Q: Which surface does this 94-residue minibinder cover on its target, a bacterial protein with an AsnC/Lrp transcription regulator ligand-binding domain?

Target: MAVTAWVLVQTEIGHARAVADAIAAADYDRVRVLCADTVTGPHDIIARFEGDDLDAISSAVENVVSNVGGVQNTVTCLSMWVG

Starting binder: DDDEDEDEEEIEIRVPVESDPNESGKAIIRRALRIMLDTLASFIDRSPDSPRNRKARRMLERAYRIYERNPDDLNEIYEWIKRVLREIRRELFS

The predicted pose of the binder on its target:
Amino acid sequence: MAVTAWVLVQTEIGHARAVADAIAAADYDRVRVLCADTVTGPHDIIARFEGDDLDAISSAVENVVSNVGGVQNTVTCLSMWVG
Amino acid sequence: DDDEDEDEEEIEIRVPVESDPNESGKAIIRRALRIMLDTLASFIDRSPDSPRNRKARRMLERAYRIYERNPDDLNEIYEWIKRVLREIRRELFS
């Protein structure tokens, strides 16, 4: 089962590029980083993850929230599908 | 033509959940799943009574029980949410 999540990140002023690079470069167990782009708007970064399951996604989200310096706030958008 | 054209497409629910630095990843995802459960409950409550509606309600009740008893079992809750969605979709098409 593949799960997609979007993580919108607000960073400390001047840290957006460094935070985006750190998100893209980190090693996530059973998760791929599809993108980690700096953007304009109320958040500084949009990151997209694809993971094997919700345990994998939750670990990746926690890594961004807890282990990436310069992160102030996040919004996680969980995408669920039924075929 | 077939019974249905492209209207059996996948259903996608997107739930934004704001987090803070002290919240675990599982807690964030758990909150998203709870919002999905509550959304489905509201939809079923507004739907006409039918055998499919009653079946969907029973499945949803099971998902709520797993959520309350085994809140870290995120994948199991998700699988039951998908089953409820499939049942509701069939009701919409019948």
């Amino acid at each position: 089962m593949a799960v997609t999540a979007w993580v919108l990140v607000q960073t400390e002023i001047g840290h957006a590029r460094a935070v985006a690079d750190a998100i893209a470069a980190a090693d996530y167990d059973r998760v791929r980083v599809l993108c980690a782009d700096t953007v304009t708007g109320p958040h500084d970064i949009i990151a997209r993850f694809e993971g094997d399951d919700l345990d994998a996604i939750s670990s990746a989200v926690e890594n961004v929230v807890s282990n990436v310096g310069g992160v102030q706030n996040t919004v996680t958008c969980l995408s669920m599908w039924v075929g | 033509d077939d019974d249905e054209d492209e209207d059996e497409e996948e259903i996608e629910i997107r739930v934004p959940v704001e987090s803070d630095p002290n919240e675990s990843g599982k807690a964030i995802i758990r909150r998203a799943l709870r919002i999905m459960l509550d959304t489905l409950a509201s939809f079923i409550d507004r739907s006409p009574d039918s055998p499919r509606n009653r079946k969907a309600r029973r499945m949803l009740e099971r998902a709520y029980r797993i959520y309350e008893r085994n809140p870290d079992d995120l994948n199991e809750i998700y699988e039951w949410i998908k089953r409820v969605l499939r049942e509701i979709r069939r009701e919409l098409f019948s």

A: It covers the target's last strand, from Thr74 to Val82, and the neighbouring helix, from Leu54 to Val65. The binder's first strand pairs with that strand, while its first and third helices lie alongside. All structures and outcomes here are likely but unverified predictions from a structural model, not measurements.

Q: Taking the starting binder as the baseline, does Glu12Arg+Asp72Phe+Leu85Lys weaken the predicted interaction?

A: Yes, greatly, and no reliable complex emerges. In the baseline, the binder's Glu12 hydrogen-bonds to target Ser79, loop residue Asp72 grazes target Asp55, and Leu85 on the third helix rests against target Val82. A charge at that hydrophobic contact could be costly, but the mutations cannot be judged separately.

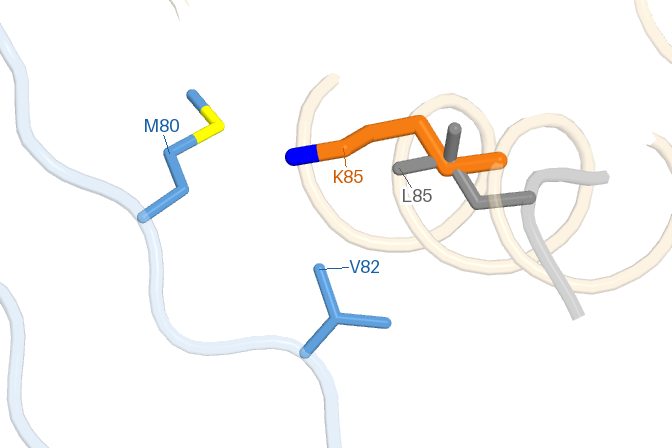
Leu85Lys is shown near target Met80 and Val82, with the old side chain gray, the new one orange and target residues blue. In every panel, a dashed line is a polar contact in that particular model; a bond that most other predictions lack is treated as absent in the text.

Q: With Pro16Ala, would you expect a stronger or weaker binder?

A: Stronger, by prediction, and it becomes the baseline. Either residue only brushes target Val75, Thr76 and Cys77, though the binder's Tyr78 gains contact with target Val3. Alanine restores the backbone NH that proline lacks, which may steady the pairing strand.

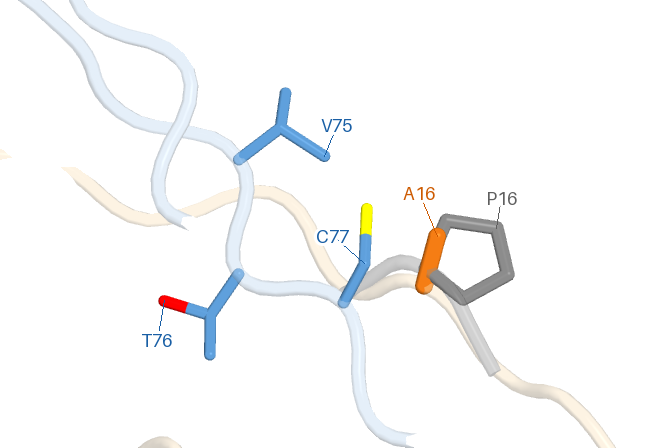
Pro16Ala is shown beside target Val75, Thr76 and Cys77.

Q: Would Glu10Ser+Arg14Val be predicted to bind more weakly than the baseline, or more strongly?

A: More strongly, most likely, and both mutations carry forward. In the loop before the binder's strand, Ser10 keeps glutamate's hydrogen bond and packing with target Trp81 but gives up target Gly83. Val14 lies against target Ser79, as arginine did. The contacts explain little, though valine's preference for strands may help.

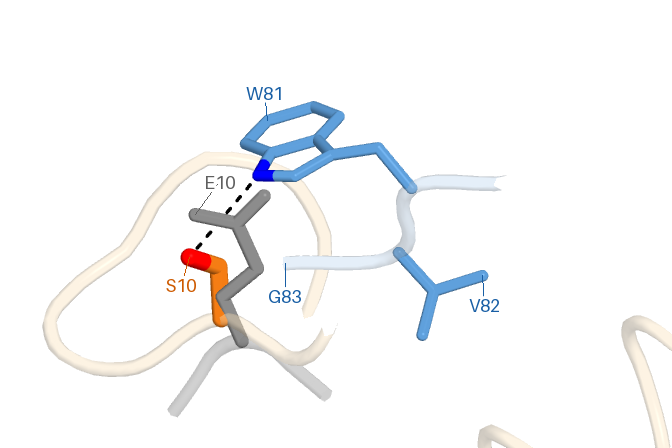
Glu10Ser is shown with target Trp81, Val82 and Gly83.

Q: Is Gly25Arg predicted to be affinity-enhancing, affinity-reducing or neutral?

A: Strongly affinity-reducing. Gly25, on the binder's first helix, makes a backbone hydrogen bond to target Glu62. Arginine reaches target Ser58, Val61, Glu62 and Ser66, but that bond disappears and the binder's Ile28 leaves target Val61 and Thr76. Glycine probably allows a close approach that a long side chain obstructs.

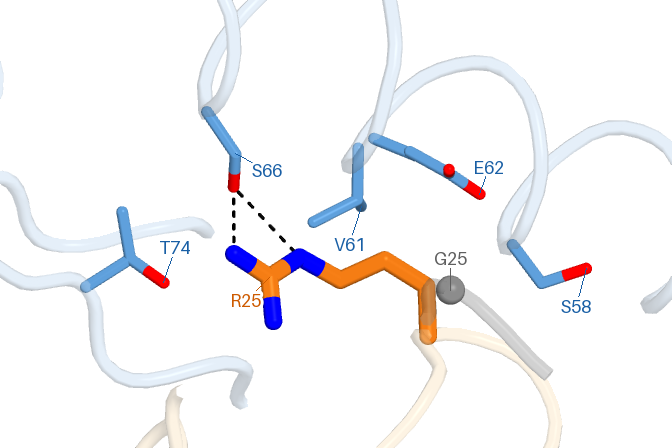
Gly25Arg is shown among target Ser58, Val61, Glu62 and Ser66.

Q: Does Ala16Glu+Gly25Arg+Met36Phe weaken the modelled interaction?

A: Yes, severely. The binder's Glu16 now meets target Cys77, and Phe36, on the first helix, adds target Ser79 to methionine's contacts with Leu78 and Met80. Arg25 again loses the backbone bond, and the binder's Ile28 and Ala32 lose their packing. Arginine could account for the drop, so this says little about the other mutations.

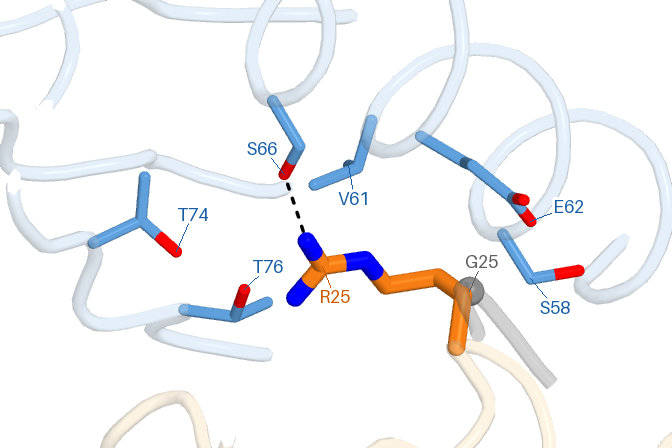
Gly25Arg is shown with target Ser58, Val61, Glu62 and Thr76.

Q: Would Ala16Glu+Gly25Arg make a stronger or weaker binder?

A: Much weaker, the predictions say. The binder's Glu16 lies against target Val75 and Cys77, and Arg25 even forms a salt bridge with target Glu62. Yet the backbone bond and the binder's Ile28 contacts are lost again. Pairing charges apparently cannot make up for a poorer fit.

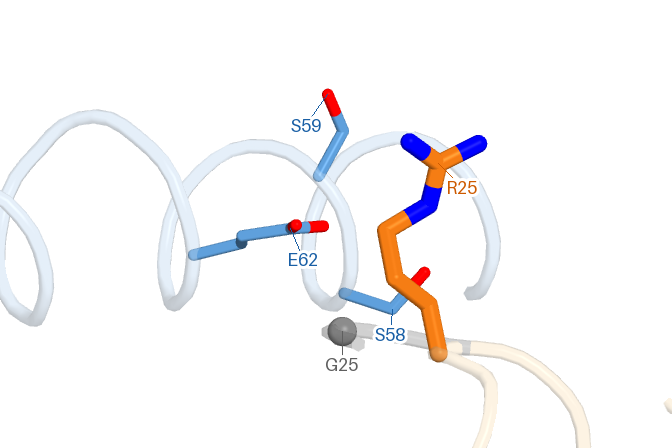
Gly25Arg is shown beside target Ser58, Ser59 and Glu62.

Q: How would Ile13Leu+Ile29Val+Met36Phe bind relative to the baseline?

A: More strongly, in all likelihood, making this the new baseline. The binder's Leu13 keeps the backbone pairing with target Met80 but sheds isoleucine's packing there. Val29, on the first helix, keeps target Leu54 and Ser58 while losing Ile57, and Phe36 covers target Leu78 and Met80 as methionine did. Elsewhere, the binder's Glu12 regains target Ser79 and Val14 reaches target Trp6, while Ser10 loses its hydrogen bond. The hydrophobic side chains may fit better together, but none can take the credit alone.

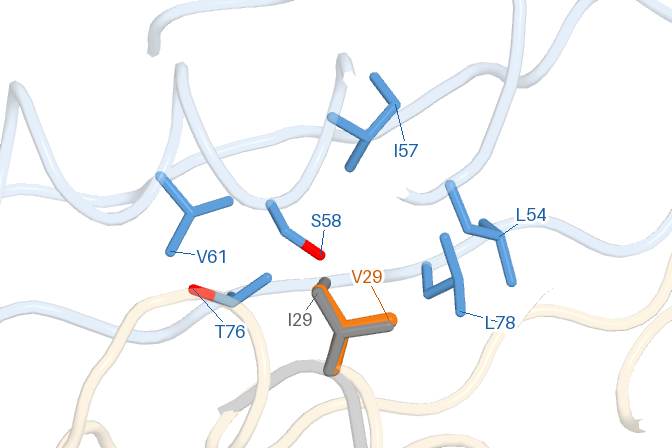
Ile29Val is shown with target Leu54, Ile57 and Ser58.

Q: How would you classify the predicted effect of Val14Ile+Ala32Val+Tyr78Asn on affinity?

A: Sharply affinity-reducing. The binder's Ile14 keeps target Ser79 but loses Trp6 and Cys77. Val32 still touches target Leu78, though the binder's Phe36 no longer does. On the third helix, Asn78 retains target Leu54 and Met80 but lacks tyrosine's contacts with Met1 and Val3 and its hydrogen bond to the Ser79 backbone. Losing the ring plausibly contributes.

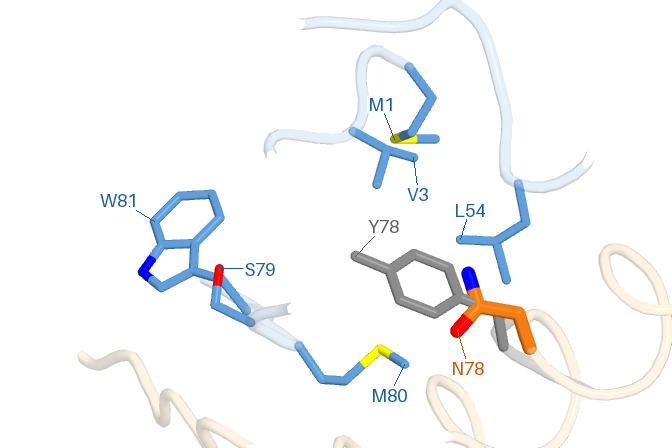
Tyr78Asn is shown with target Met1, Val3, Leu54, Ser79 and Met80.

Q: Is Ile11Met+Gly25Arg+Asp38Gly expected to weaken the interaction?

A: Yes, drastically, and the binder cannot be placed reliably. In the baseline, its Ile11 pairs through the backbone with target Val82, while Asp38 has no stable partner on the target. Arg25 is a suspect, and glycine at 38 may also loosen the first helix.

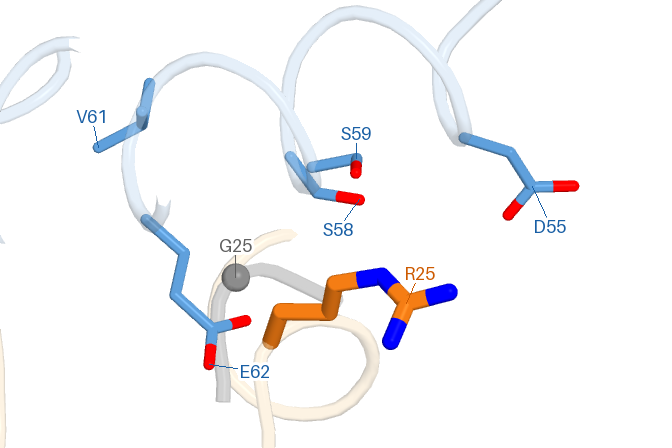
Gly25Arg is shown near target Ser58, Val61 and Glu62.

Q: If Gly25Arg alone were made on the present baseline, would the binder be stronger or weaker?

A: Weaker, as modelled, though the drop is less severe than before. This time the backbone bond to target Glu62 survives, so its loss cannot be the whole explanation. Crowding remains plausible, but these contacts do not show it.

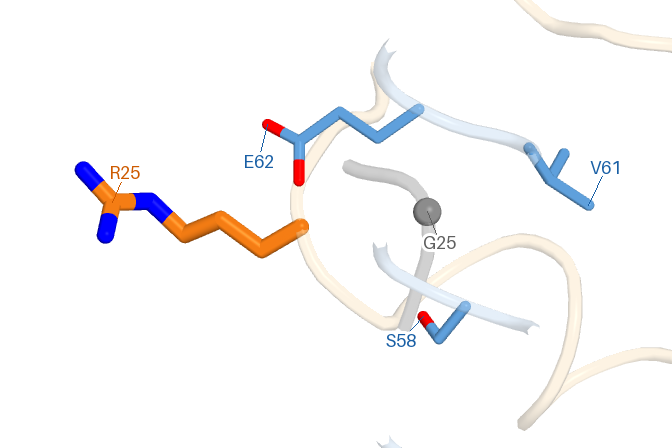
Gly25Arg is shown against target Ser58, Val61 and Glu62.

Q: Would Glu79Gln bind more weakly than the baseline, or more strongly?

A: Probably neither; the predictions are roughly equal, and the baseline stays. The binder's Glu79, on the third helix, touches target Met1, whereas glutamine makes no lasting contact. The binder's Glu12 also loses its packing against target Ser79. Neither those contacts nor the charge at 79 seems essential.

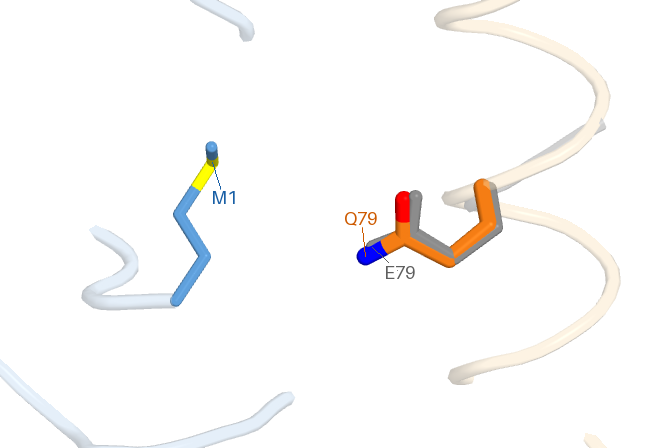
Glu79Gln is shown near target Met1.

Q: Is Tyr78Lys expected to enhance affinity, reduce it or be neutral?

A: To reduce it. Lysine still lies against target Val3, Leu54 and Met80, but loses Met1 and the hydrogen bond to the Ser79 backbone. This mostly hydrophobic patch seems to suit a broad ring with a hydroxyl better than a flexible, charged chain.

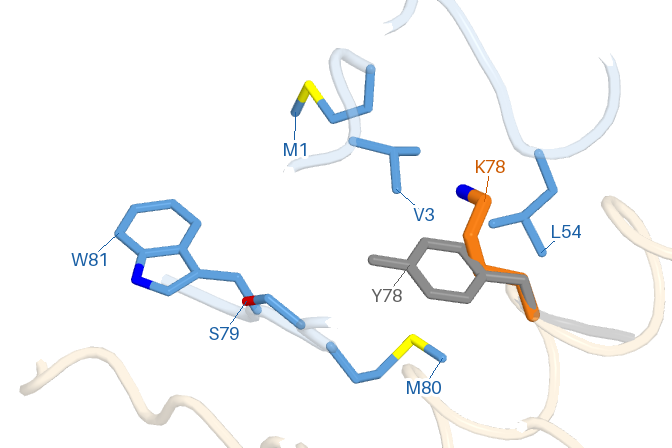
Tyr78Lys is shown with target Met1, Val3, Leu54, Ser79 and Met80.

Q: Does Leu13Phe+Val14Ala+Leu85Asn weaken the computed interaction?

A: Yes, substantially. The binder's Phe13 keeps the backbone pairing and adds packing with target Met80, but Ala14 loses target Trp6 and Cys77 and only grazes Leu78 and Ser79. Asn85 puts a polar group where leucine met target Met80 and Val82. The salt bridge from the binder's Lys26 to target Asp55 also goes. Poorer hydrophobic coverage is a possible cause, though no mutation is isolated.

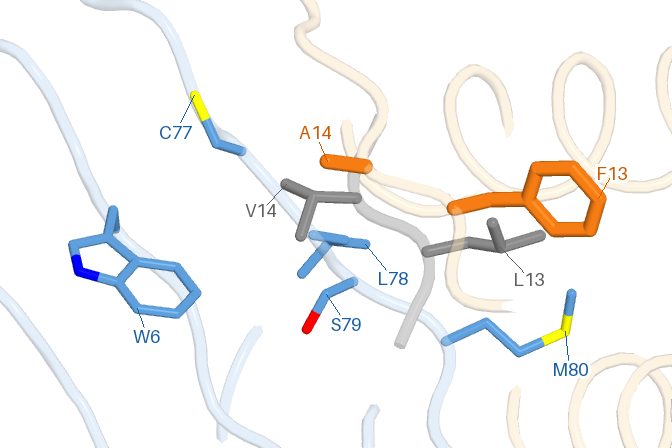
Leu13Phe+Val14Ala is shown with target Trp6, Cys77, Leu78, Ser79 and Met80.

Q: Would you call Gly25Arg+Tyr78Lys a stronger or weaker binder?

A: Far weaker, by prediction, with no trustworthy binding arrangement. Each mutation is unfavorable alone, and together they probably disturb both the approach to target Glu62 and the packing around target Leu54 and Met80.

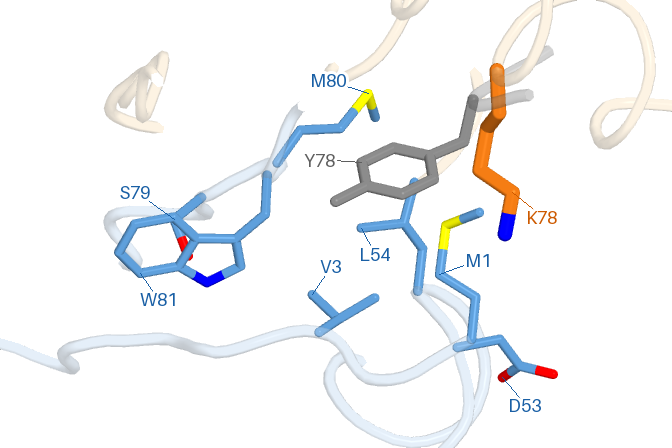
Tyr78Lys is shown near target Met1, Val3, Leu54 and Met80.

Q: Would Ile28Phe be predicted to bind more weakly or more strongly than the baseline?

A: More weakly, most likely. The ring keeps isoleucine's contacts with target Val61 and Thr76, but the binder's Val14, Ala32 and Tyr78 lose target Trp6, Leu78 and Val3, respectively. Extra bulk on the first helix may shift the binder enough to loosen other sites.

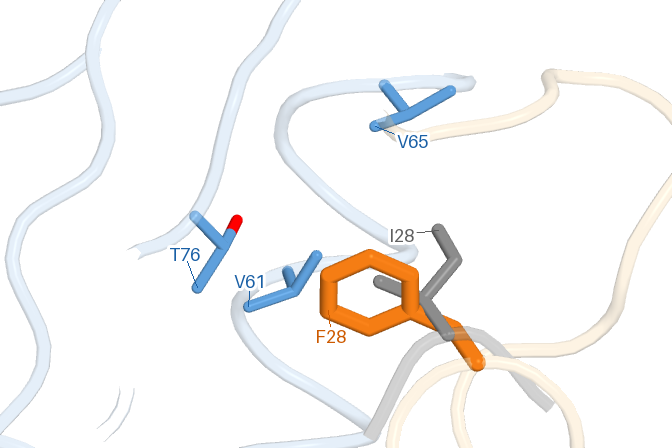
Ile28Phe is shown with target Val61, Val65 and Thr76.

Q: Classify Val14Tyr+Gly25Asn+Arg86Val by its predicted effect on affinity.

A: Strongly affinity-reducing. The binder's Tyr14 keeps only target Ser79. Asn25 touches target Glu62 without the backbone bond, and the binder's Ile28 again loses its partners. Val86, on the third helix, sits against target Val82, which arginine only skimmed. Added bulk at 14 and 25 may outweigh that contact.

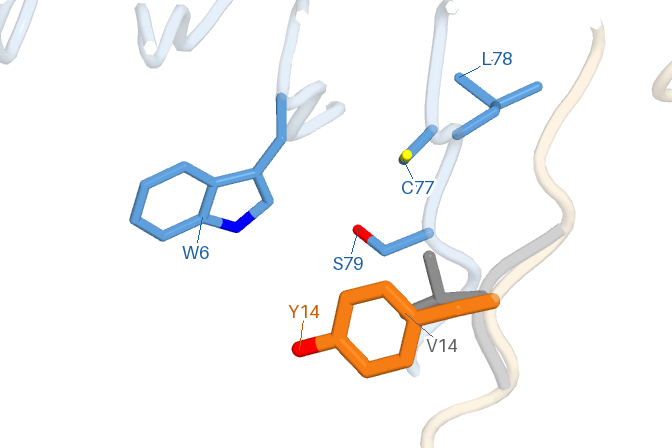
Val14Tyr is shown with target Trp6, Cys77, Leu78 and Ser79.

Q: Does Gly25Ile+Lys26Pro+Asn75Pro weaken the predicted interaction?

A: Yes, heavily, leaving no dependable model of the complex. Besides replacing the glycine, it removes the binder's Lys26, which forms a salt bridge with target Asp55, and Asn75, which hydrogen-bonds to target Asp55 and the Leu54 backbone. Proline can do neither and may distort both binder helices.

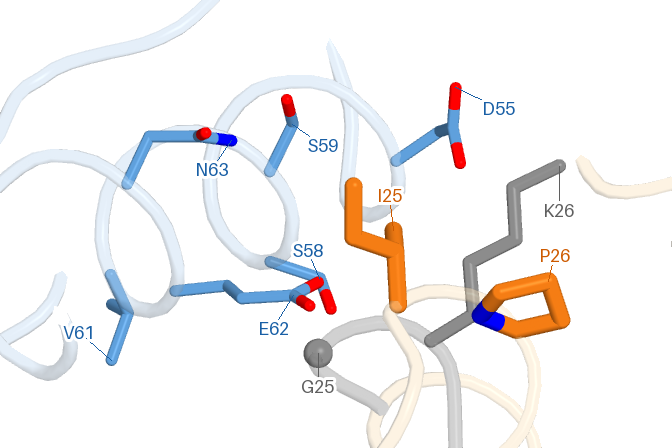
Gly25Ile+Lys26Pro is shown near target Asp55, Ser58, Val61 and Glu62.

Q: With Glu18Pro, would you expect a stronger or weaker binder?

A: Neither; predicted binding is comparable, and the baseline stays. Both residues make only glancing contact with target Thr74 and Val75. This position near the end of the binder's strand seems to tolerate proline.

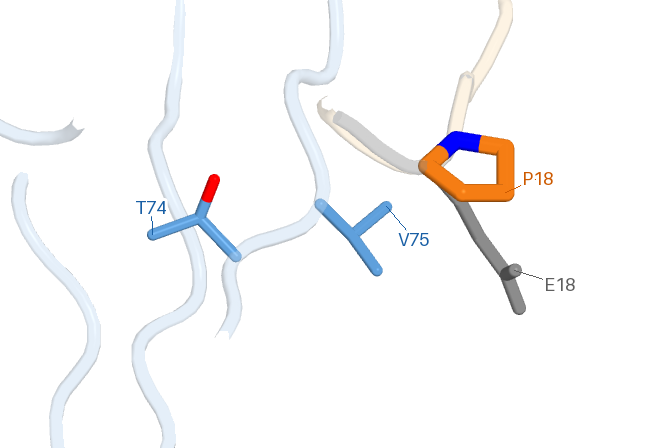
Glu18Pro is shown beside target Thr74 and Val75.

Q: Which design comes out best overall?

A: The one carrying Glu10Ser+Ile13Leu+Arg14Val+Pro16Ala+Ile29Val+Met36Phe. It is predicted to bind far better than the start, with a confidently modelled interface.

Final binder: DDDEDEDEESIELVVAVESDPNESGKAIVRRALRIFLDTLASFIDRSPDSPRNRKARRMLERAYRIYERNPDDLNEIYEWIKRVLREIRRELFS

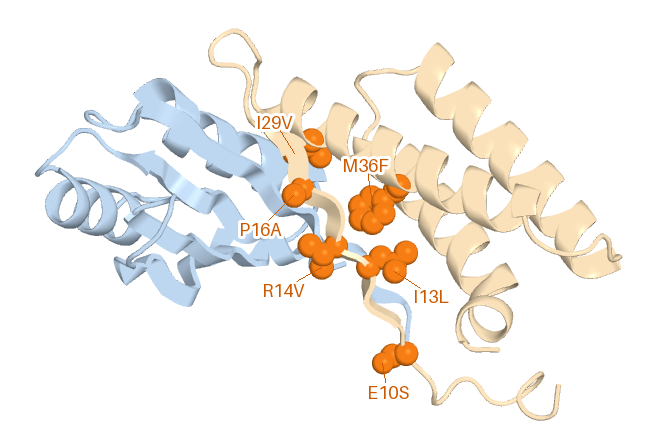
The final complex is shown with the target pale blue, the binder pale orange and the side chains that differ from the start as orange spheres.

Q: What does this target want from a binder?

A: The predictions favor a strand whose backbone, at binder positions 11, 13, 15, 17 and 19, pairs with target Val82, Met80, Leu78, Thr76 and Thr74. Along it, they favor alanine over proline at 16, and valine at 14, although that position never changes alone.

On the binder's first helix, they favor glycine at 25 and isoleucine at 28, with hydrophobic residues at 29, 32, 33 and 36 covering target Leu54, Leu78 and Met80. On the third, they favor tyrosine at 78 and probably leucine at 85. The binder's Lys26 and Asn75 supply polar partners for target Asp55, while positions 18 and 79 tolerate the changes tried.

They argue against added bulk at 25 or 28, even when it offers a salt bridge, and against lysine at 78. Less certainly, they disfavor polar residues at 85 and prolines at 26 and 75.